# Nanobody substitutions at the interface with (R)-2-hydroxyglutarate dehydrogenase

Target, (R)-2-hydroxyglutarate dehydrogenase (hgdH) from Acidaminococcus fermentans: MKVLCYGVRDVELPIFEACNKEFGYDIKCVPDYLNTKETAEMAAGFDAVILRGNCFANKQNLDIYKKLGVKYILTRTAGTDHIDKEYAKELGFPMAFVPRYSPNAIAELAVTQAMMLLRHTAYTTSRTAKKNFKVDAFMFSKEVRNCTVGVVGLGRIGRVAAQIFHGMGATVIGEDVFEIKGIEDYCTQVSLDEVLEKSDIITIHAPYIKENGAVVTRDFLKKMKDGAILVNCARGQLVDTEAVIEAVESGKLGGYGCDVLDGEASVFGKDLEGQKLENPLFEKLVDLYPRVLITPHLGSYTDEAVKNMVEVSYQNLKDLAETGDCPNKIK

Starting binder, a 121-residue nanobody (VHH): QLQLVESGGGLVQPGGSLRLSCAASGFTFSSYAMAWVRQPHGKGLEYIATISYSGSTTYYSDSVKGRFTISRDNAKNTLYLQMNSLKPEDTAMYYCARTIWVDSGKTYDYKGQGTQVTVSS

Backbone model:
């Protein structure tokens, strides 16, 4: 079975090869994303594709895949919104995804951004990189053990973030639309209003649900403590970007960290140094460094996350090819 | 065993109000987020509102914000939808739904039989 894997970086190649020892696929890994007619046509002669979140299996690209004889569409992501699922089903494509790969990878990045904002390490290290070792008042910090950390979304990733902050000595509170059992040792489940009122640091780990819209709105930000830190390593659409910019500019937010942006495909993965960004909101976010920290969707760019994504994707393909079904089938 | 029974639908003039109820049984109601969804005749399901397990957090679709209010009474195992300023486009079968959390989003794992709302002059 011939498999085309999109969006594969050089450091990930050994993992793709090692995982394939048990499956024996004829794999080709490319750095390109499925985002144009030309990159869709790369699948000529392949039986299956493995996508990433910045791959767009839209109607045009799905039509090309059907014409080329592609049989299986796999994505090494937990989110599936980059696939036109209804059209893919209409064309008869079996599809599968990776619902869980490494909650630790995402949670760790969120904690890292929060701590960099709390302790001002981006500001400080950017200055010492230019041989400026003066200490100023902006570097004065609250210790995390004196902070309340609010976790919005207490799924697998949010619970790991809560555990890490608890282990650092923070008071941890969290909100979820469901009652979450078994978290009492490290997190108190409270209302969203209480998270907003009490938290010095808020980290977002909720899924994006199109019907609900953004979670972080102007009203959300108004209810936050003055000078609080906000981190979003979940989905870019959860945050009203303009509202966050306004809040950082006014000082309502002391800092904002993110690994995702709504519309991130226009900038992430590209070298745009020295250029003005087309999206003026992204231009403003970049200009707010070091009060705003942006990582370019690195949450799953770890050894354990990539291994799990690849193994599960290979297994999903095997199950689909042998039985026509798999536990991770996109329905 | 698991049941969601909607009631309170009917015929109402534009600008009028209705209050829908959903009686839940066969599960621990207070542990689940609940939603209202609707299906206009000949169309797919449209999301209306969601309420967290405790009732402390609510979400609304843009089409109903400011007009509809979701609430719950966990002691009575009942979900409510107060619908004000009704419009002809609100005409649909309304369903009470239990939601579950998955890593890729939320989904409805059970939905009731529905109650018809018709807004017509």

The site consisted mostly of target loops. It included the stretch from Glu175 to Lys181, where hydrophobic Val177 and Phe178 lie among charged residues, together with Pro99, Arg100, Gly155, Pro207 and Ile209. Helices contributed Leu192, Glu211 and Asn212.

All structures and binding effects described here were computational predictions, not measurements. Residues are numbered sequentially along each chain, without an antibody numbering scheme. Every substitution was in the binder, and each mutant was built from and compared with the best design up to that point, termed the reference.

## CDR3 and CDR2

With Trp101Tyr and Lys106Arg in its third complementarity-determining region (CDR3), the first mutant was predicted to be on par with the starting design, and equally poor. Neither sequence could be placed reliably on the target, so no contacts could be assigned. The substitutions were conservative, leaving position 101 aromatic and position 106 positively charged. Despite the tie, this mutant became the reference.

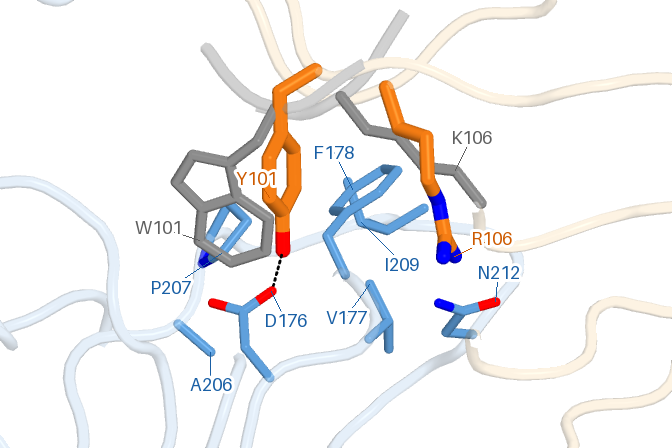
Trp101Tyr and Lys106Arg near target Asp176, Val177, Phe178 and Ile209, with old side chains in gray, new ones in orange and target residues in blue. Only one of the repeated predictions is pictured each time, with dashes for its possible hydrogen bonds; the description keeps to bonds found in a majority of the models.

When introduced into this reference, Thr50Leu and Arg106Lys had no effect on predicted binding. The first put a larger hydrophobic side chain at the edge of CDR2, and the second restored the original lysine. The binding mode remained undefined, and neither was kept.

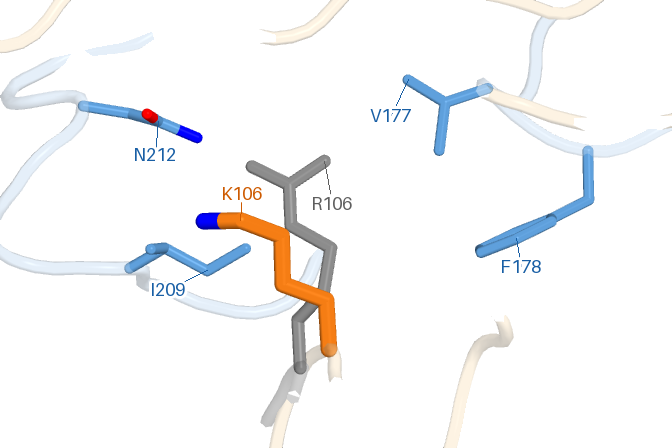
Arg106Lys with target Val177, Phe178, Ile209 and Asn212.

Modified by Ser56Gln and Arg106Lys, the nanobody was expected to bind just as poorly as the reference. A longer polar side chain in CDR2, combined with the lysine, still gave no dependable placement. The reference was unchanged.

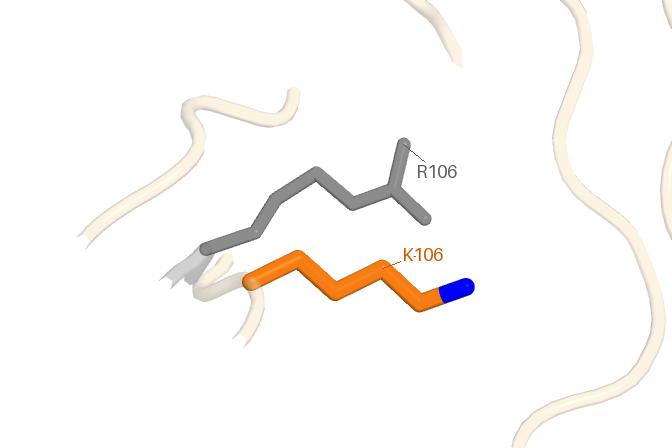
Arg106Lys with the old binder overlaid on the new pose and no target residue near enough to draw.

Thr99Leu with Arg106Lys was likewise computed to be indistinguishable from the reference. This mutant added hydrophobic bulk near the start of CDR3, but also lacked a credible complex and was set aside.

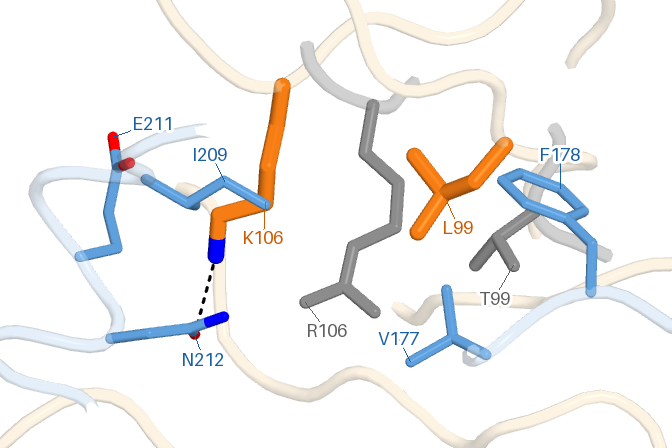
Thr99Leu and Arg106Lys with target Val177, Phe178, Ile209, Glu211 and Asn212.

## Binder positions 101 and 106 and the neighbouring loops

Tyr101Arg and Arg106Trp in CDR3 gave what was predicted to be a far better binder than the reference. The aromatic and cationic side chains had traded places, and a well-defined complex appeared. Binder Arg101 formed a salt bridge with target Asp176 and lay against target Phe178, while binder Trp106 rested on target Val177, Phe178 and Ile209. The arrangement plausibly worked because it offered a positive charge to a carboxylate and a broad ring to a hydrophobic patch. Both substitutions were carried forward.

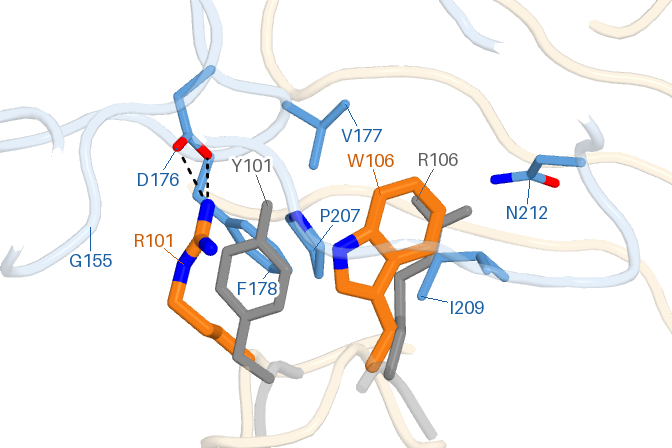
Tyr101Arg and Arg106Trp with target Asp176, Val177, Phe178 and Ile209.

Introducing Thr57Arg, Arg101Tyr and Trp106Lys severely impaired predicted binding. In the reference, Thr57 of CDR2 had only grazed target Glu175 and Leu192, whereas the CDR3 residues had supplied the Asp176 salt bridge and the hydrophobic packing. The mutant had no reliable binding mode and was discarded. The CDR3 changes were the likelier cause, although this mutant could not separate them from Thr57Arg.

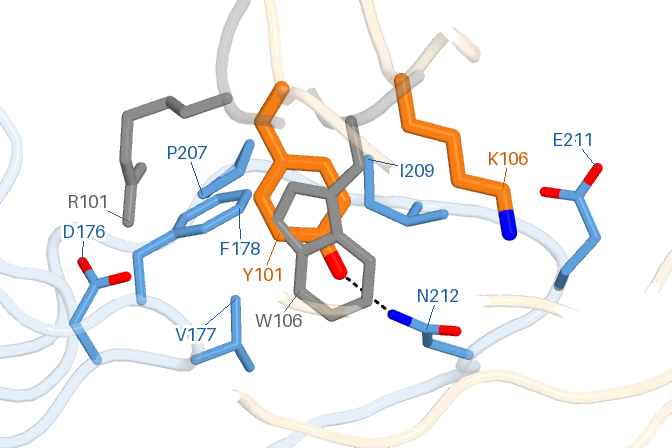
Arg101Tyr and Trp106Lys with target Asp176, Val177, Phe178 and Ile209.

With Arg101Tyr alone, the nanobody was expected to bind less strongly. The tyrosine still touched target Phe178 and both packed against and hydrogen-bonded to target Asp176, but the salt bridge was gone. Binder Asp103 also exchanged its packing against target Arg100 for contact with target Phe97. A neutral hydrogen bond apparently could not replace the charge pair, and Arg101 was retained.

This mutant differed from the earlier Tyr101/Arg106 reference only by Trp106, yet it had a defined complex. In that background, the tryptophan was therefore enough to establish the modelled binding mode.

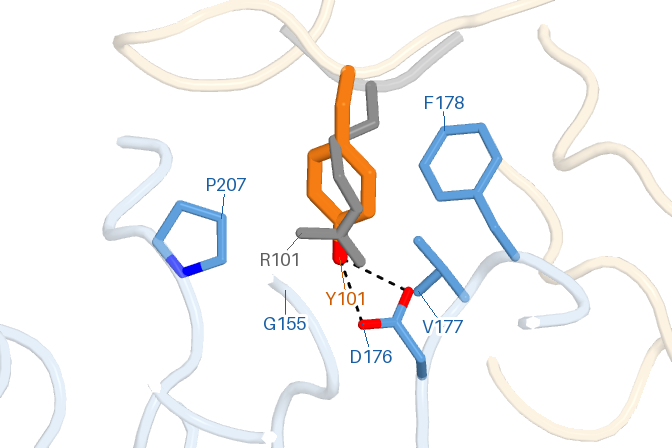
Arg101Tyr with target Gly155, Asp176, Val177, Phe178 and Pro207.

Ser31Arg, in CDR1, was predicted to bind more loosely than the reference. The serine had hydrogen-bonded to target Glu179, including a bond between the backbones. Arginine lost these interactions and brought its positive charge close to target Lys181. Packing also disappeared between binder Ala33, Asp103 and Trp106 and target Val177, Arg100 and Ile209, respectively. Bulk and repulsion at a close backbone contact may have shifted the whole binder. Ser31 was kept.

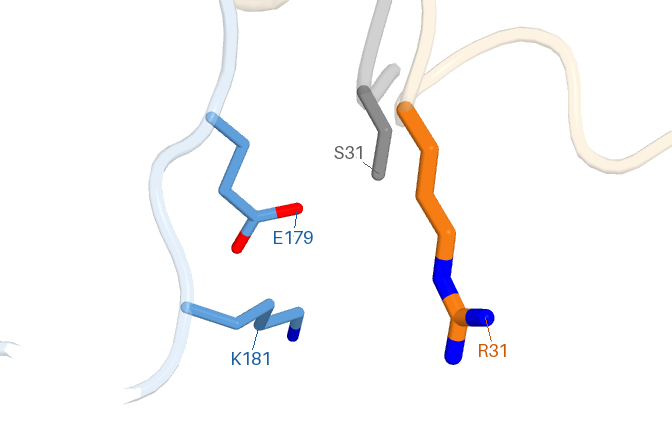
Ser31Arg with target Glu179 and Lys181.

Tyr53Trp, Arg101Tyr and Trp106Lys together made a far poorer predicted binder. In the reference, Tyr53 of CDR2 had shared a backbone hydrogen bond with target Val177 and lain against target Phe178, Glu179 and Gln189. The mutant could no longer be positioned with confidence and was dropped. Every design with lysine or arginine at 106 had behaved this way, so the result said little about tryptophan at 53.

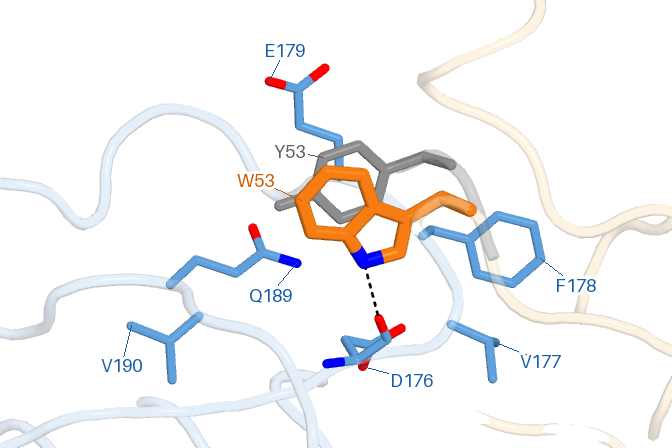
Tyr53Trp with target Val177, Phe178, Glu179 and Gln189.

## The Val177–Phe178 patch and its charged surroundings

When introduced together, Thr28Asp, Tyr59Trp and Trp106Tyr improved predicted binding. In CDR1, Thr28 had made no consistent contact, whereas Asp28 formed a salt bridge with target Lys181, albeit near the like charge of target Glu179. Just beyond CDR2, Trp59 preserved the tyrosine's contact with target Asn212 and also reached target Val177. Binder Tyr106 kept the packing against target Val177, Phe178 and Ile209 and added Pro207.

The new charge pair and wider packing presumably outweighed the loss of a hydrogen bond between binder Tyr47 and target Asn212. No single substitution could be credited, and all three entered the reference.

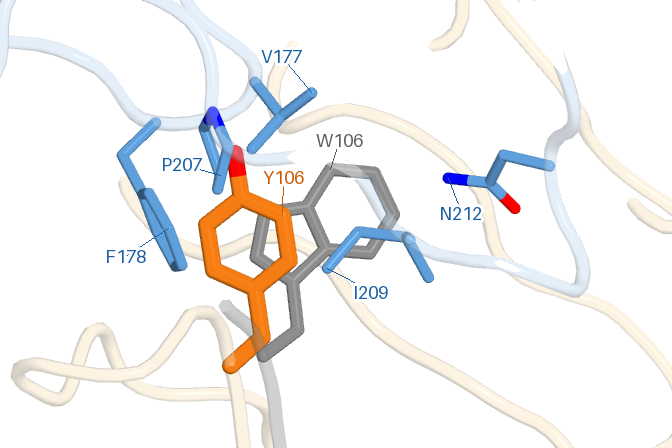
Trp106Tyr with target Val177, Phe178, Pro207, Ile209 and Asn212.

Carrying Asp103Pro in CDR3, the nanobody was expected to bind less strongly. The aspartate had packed against target Pro99 and Arg100 and formed salt bridges with target Arg100 and Arg156. Proline offered only packing, against target Phe97 and Pro99. Elsewhere, binder Thr99 lost contact with target Phe178, while binder Tyr47 regained its bond to target Asn212 and binder Ser56 met target Ser191. These gains seemingly did not make up for the missing charge pairs, and Asp103 stayed.

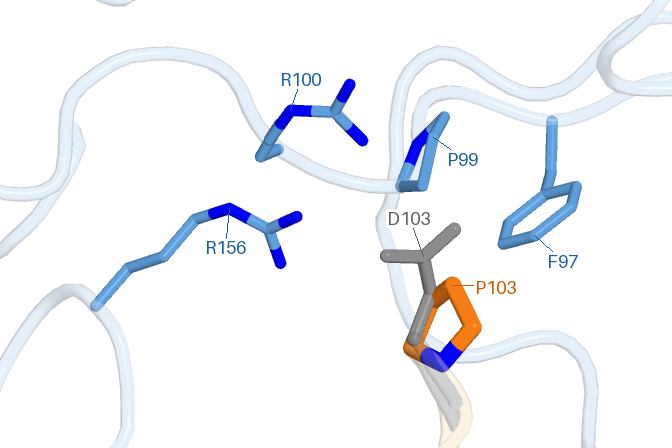
Asp103Pro with target Phe97, Pro99, Arg100 and Arg156.

Thr57Arg on its own was computed to bind more tightly than the reference. Where the short threonine had only brushed target Glu175, arginine formed a salt bridge with it and lay against target Leu192. Its length and charge appeared to suit a carboxylate with a hydrophobic neighbour, and it was carried forward. The same substitution had been part of a much poorer triple mutant, illustrating how accompanying changes can hide a useful one.

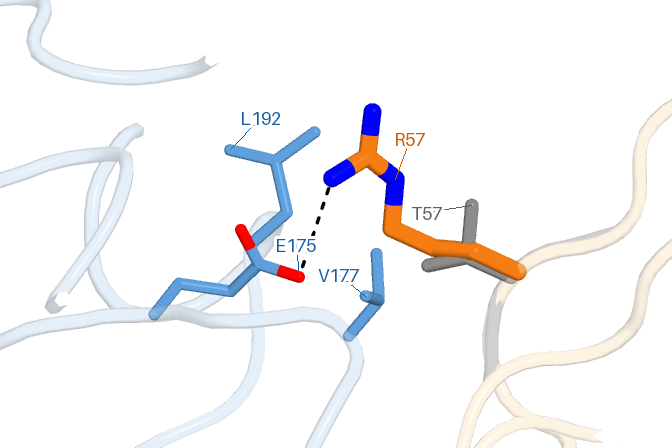
Thr57Arg with target Glu175, Val177 and Leu192.

Ser52Phe and Tyr53Ile in CDR2, with Arg101Met in CDR3, yielded a far poorer predicted binder. In the reference, Ser52 had sat against target Val177, and Tyr53 had covered target Val177 to Glu179 while bonding to the Val177 backbone. Binder Arg101 had touched target Gly155 and Phe178 and paired with Asp176. The mutant gave no trustworthy complex and was rejected. Crowding at 52, loss of the ring at 53 and loss of charge at 101 were all possible contributors.

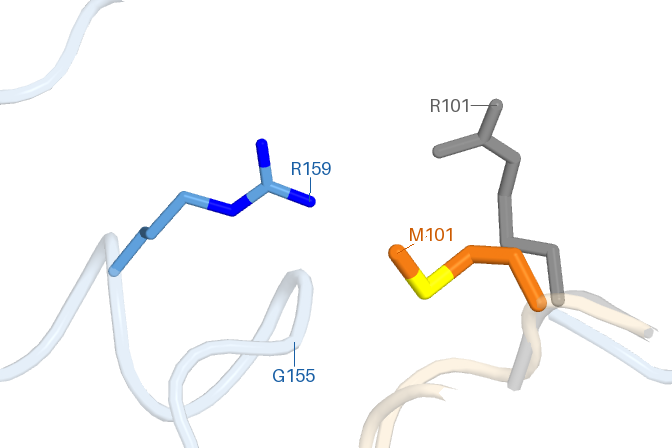
Arg101Met with target Gly155 and Arg159, the old binder overlaid on the new pose.

## The CDR3 tip and the target's Pro99 loop

Introducing Thr99Met, Val102Thr and Ser104Glu had essentially no effect on predicted binding. Binder Met99 contacted target Phe178 as threonine had, and position 102 made no persistent contact with either side chain. Binder Glu104 lay against target Phe97, whereas serine had skimmed target Pro207. The substitutions seemed to add little to the interface and were not kept.

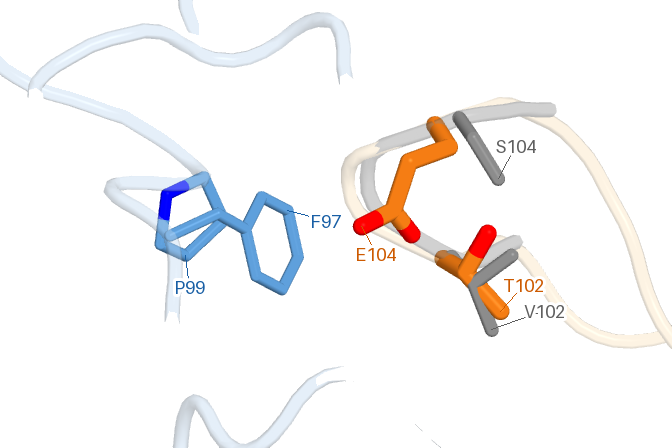
Ser104Glu and Val102Thr with target Phe97 and Pro99.

When Asp103Pro was made in the reference containing Arg57, the nanobody was expected to bind about as strongly as that reference. Proline kept the contact with target Pro99 but lost the salt bridge to target Arg100, and binder Tyr32 no longer touched target Phe178. In this reference Asp103 was not paired with target Arg156, so there may have been less to lose than before. The cost of proline thus appeared to depend on the background. Asp103 was retained.

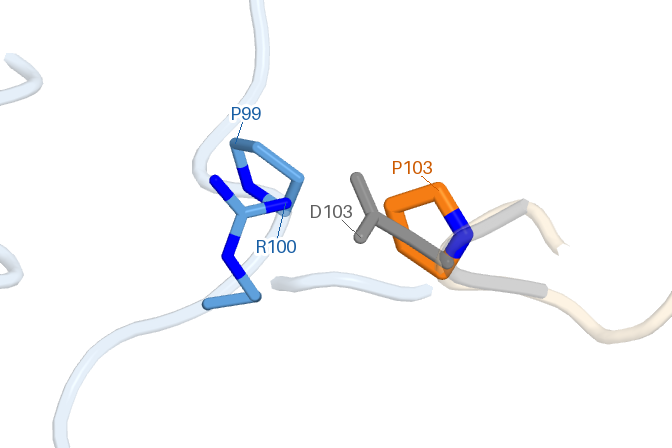
Asp103Pro with target Pro99 and Arg100.

Thr50Ser with Ser104Glu was predicted to be practically indistinguishable from the reference. Binder Thr50 had lacked a stable contact, and serine only just reached target Asn212. Binder Glu104 replaced a marginal contact with target Pro207 by packing against target Ala78 and forming a salt bridge with target Arg235, while binder Tyr32 again lost target Phe178. The contacts did not clearly explain why the new salt bridge brought no gain. Neither substitution was adopted.

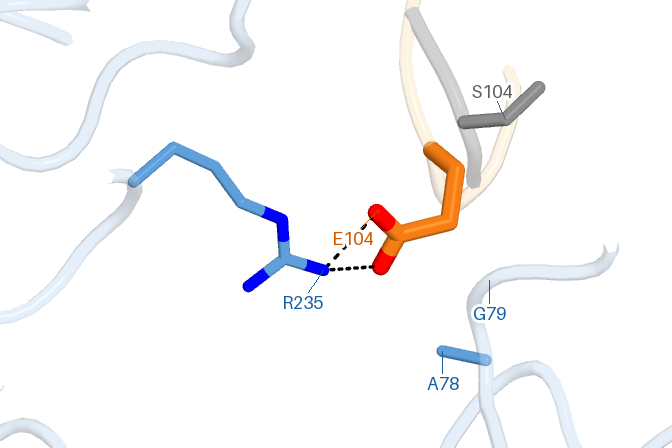
Ser104Glu with target Ala78, Gly79 and Arg235.

## The complete interface

The best design overall was the reference established by Thr57Arg. It differed from the start by Thr28Asp, Thr57Arg, Tyr59Trp, Trp101Arg and Lys106Tyr, had a confidently modelled interface, and was predicted to bind far better.

Final sequence: QLQLVESGGGLVQPGGSLRLSCAASGFDFSSYAMAWVRQPHGKGLEYIATISYSGSRTWYSDSVKGRFTISRDNAKNTLYLQMNSLKPEDTAMYYCARTIRVDSGYTYDYKGQGTQVTVSS

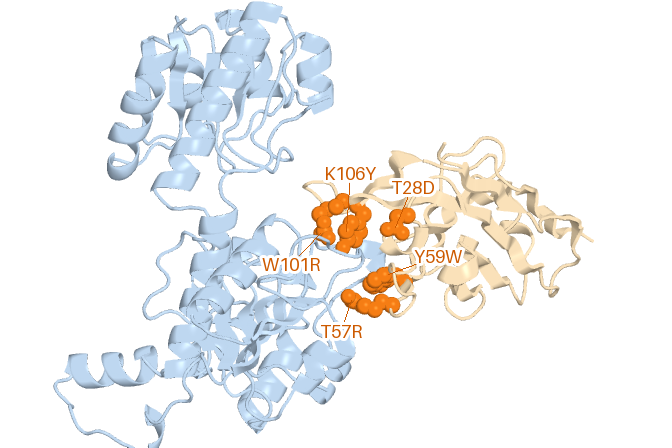
The final complex, with the target in pale blue, the binder in pale orange and side chains that differ from the start as orange spheres.

The predictions favored a binder that surrounded target Val177 and Phe178 and matched the charges around them. The clearest preferences were an aromatic residue at binder position 106, either tryptophan or tyrosine, and arginine at 101 facing target Asp176. Arginine at 57 added a predicted gain opposite target Glu175 and Leu192. Asp28 near target Lys181 and Trp59 on target Val177 were favored as part of a group with Tyr106. Binder Ser31 and Tyr53 held the target loop through backbone hydrogen bonds, with the small Ser52 alongside.

The predictions argued against lysine or arginine at 106, a neutral replacement for Arg101, and a bulky positive residue at 31. Changes at 52 and 53 appeared only in much poorer combinations, so their separate effects remained unknown. Aspartate was a safer choice than proline at 103, near target Arg100. The substitutions tried at 50, 99, 102 and 104 brought no predicted benefit, even when they created a new salt bridge.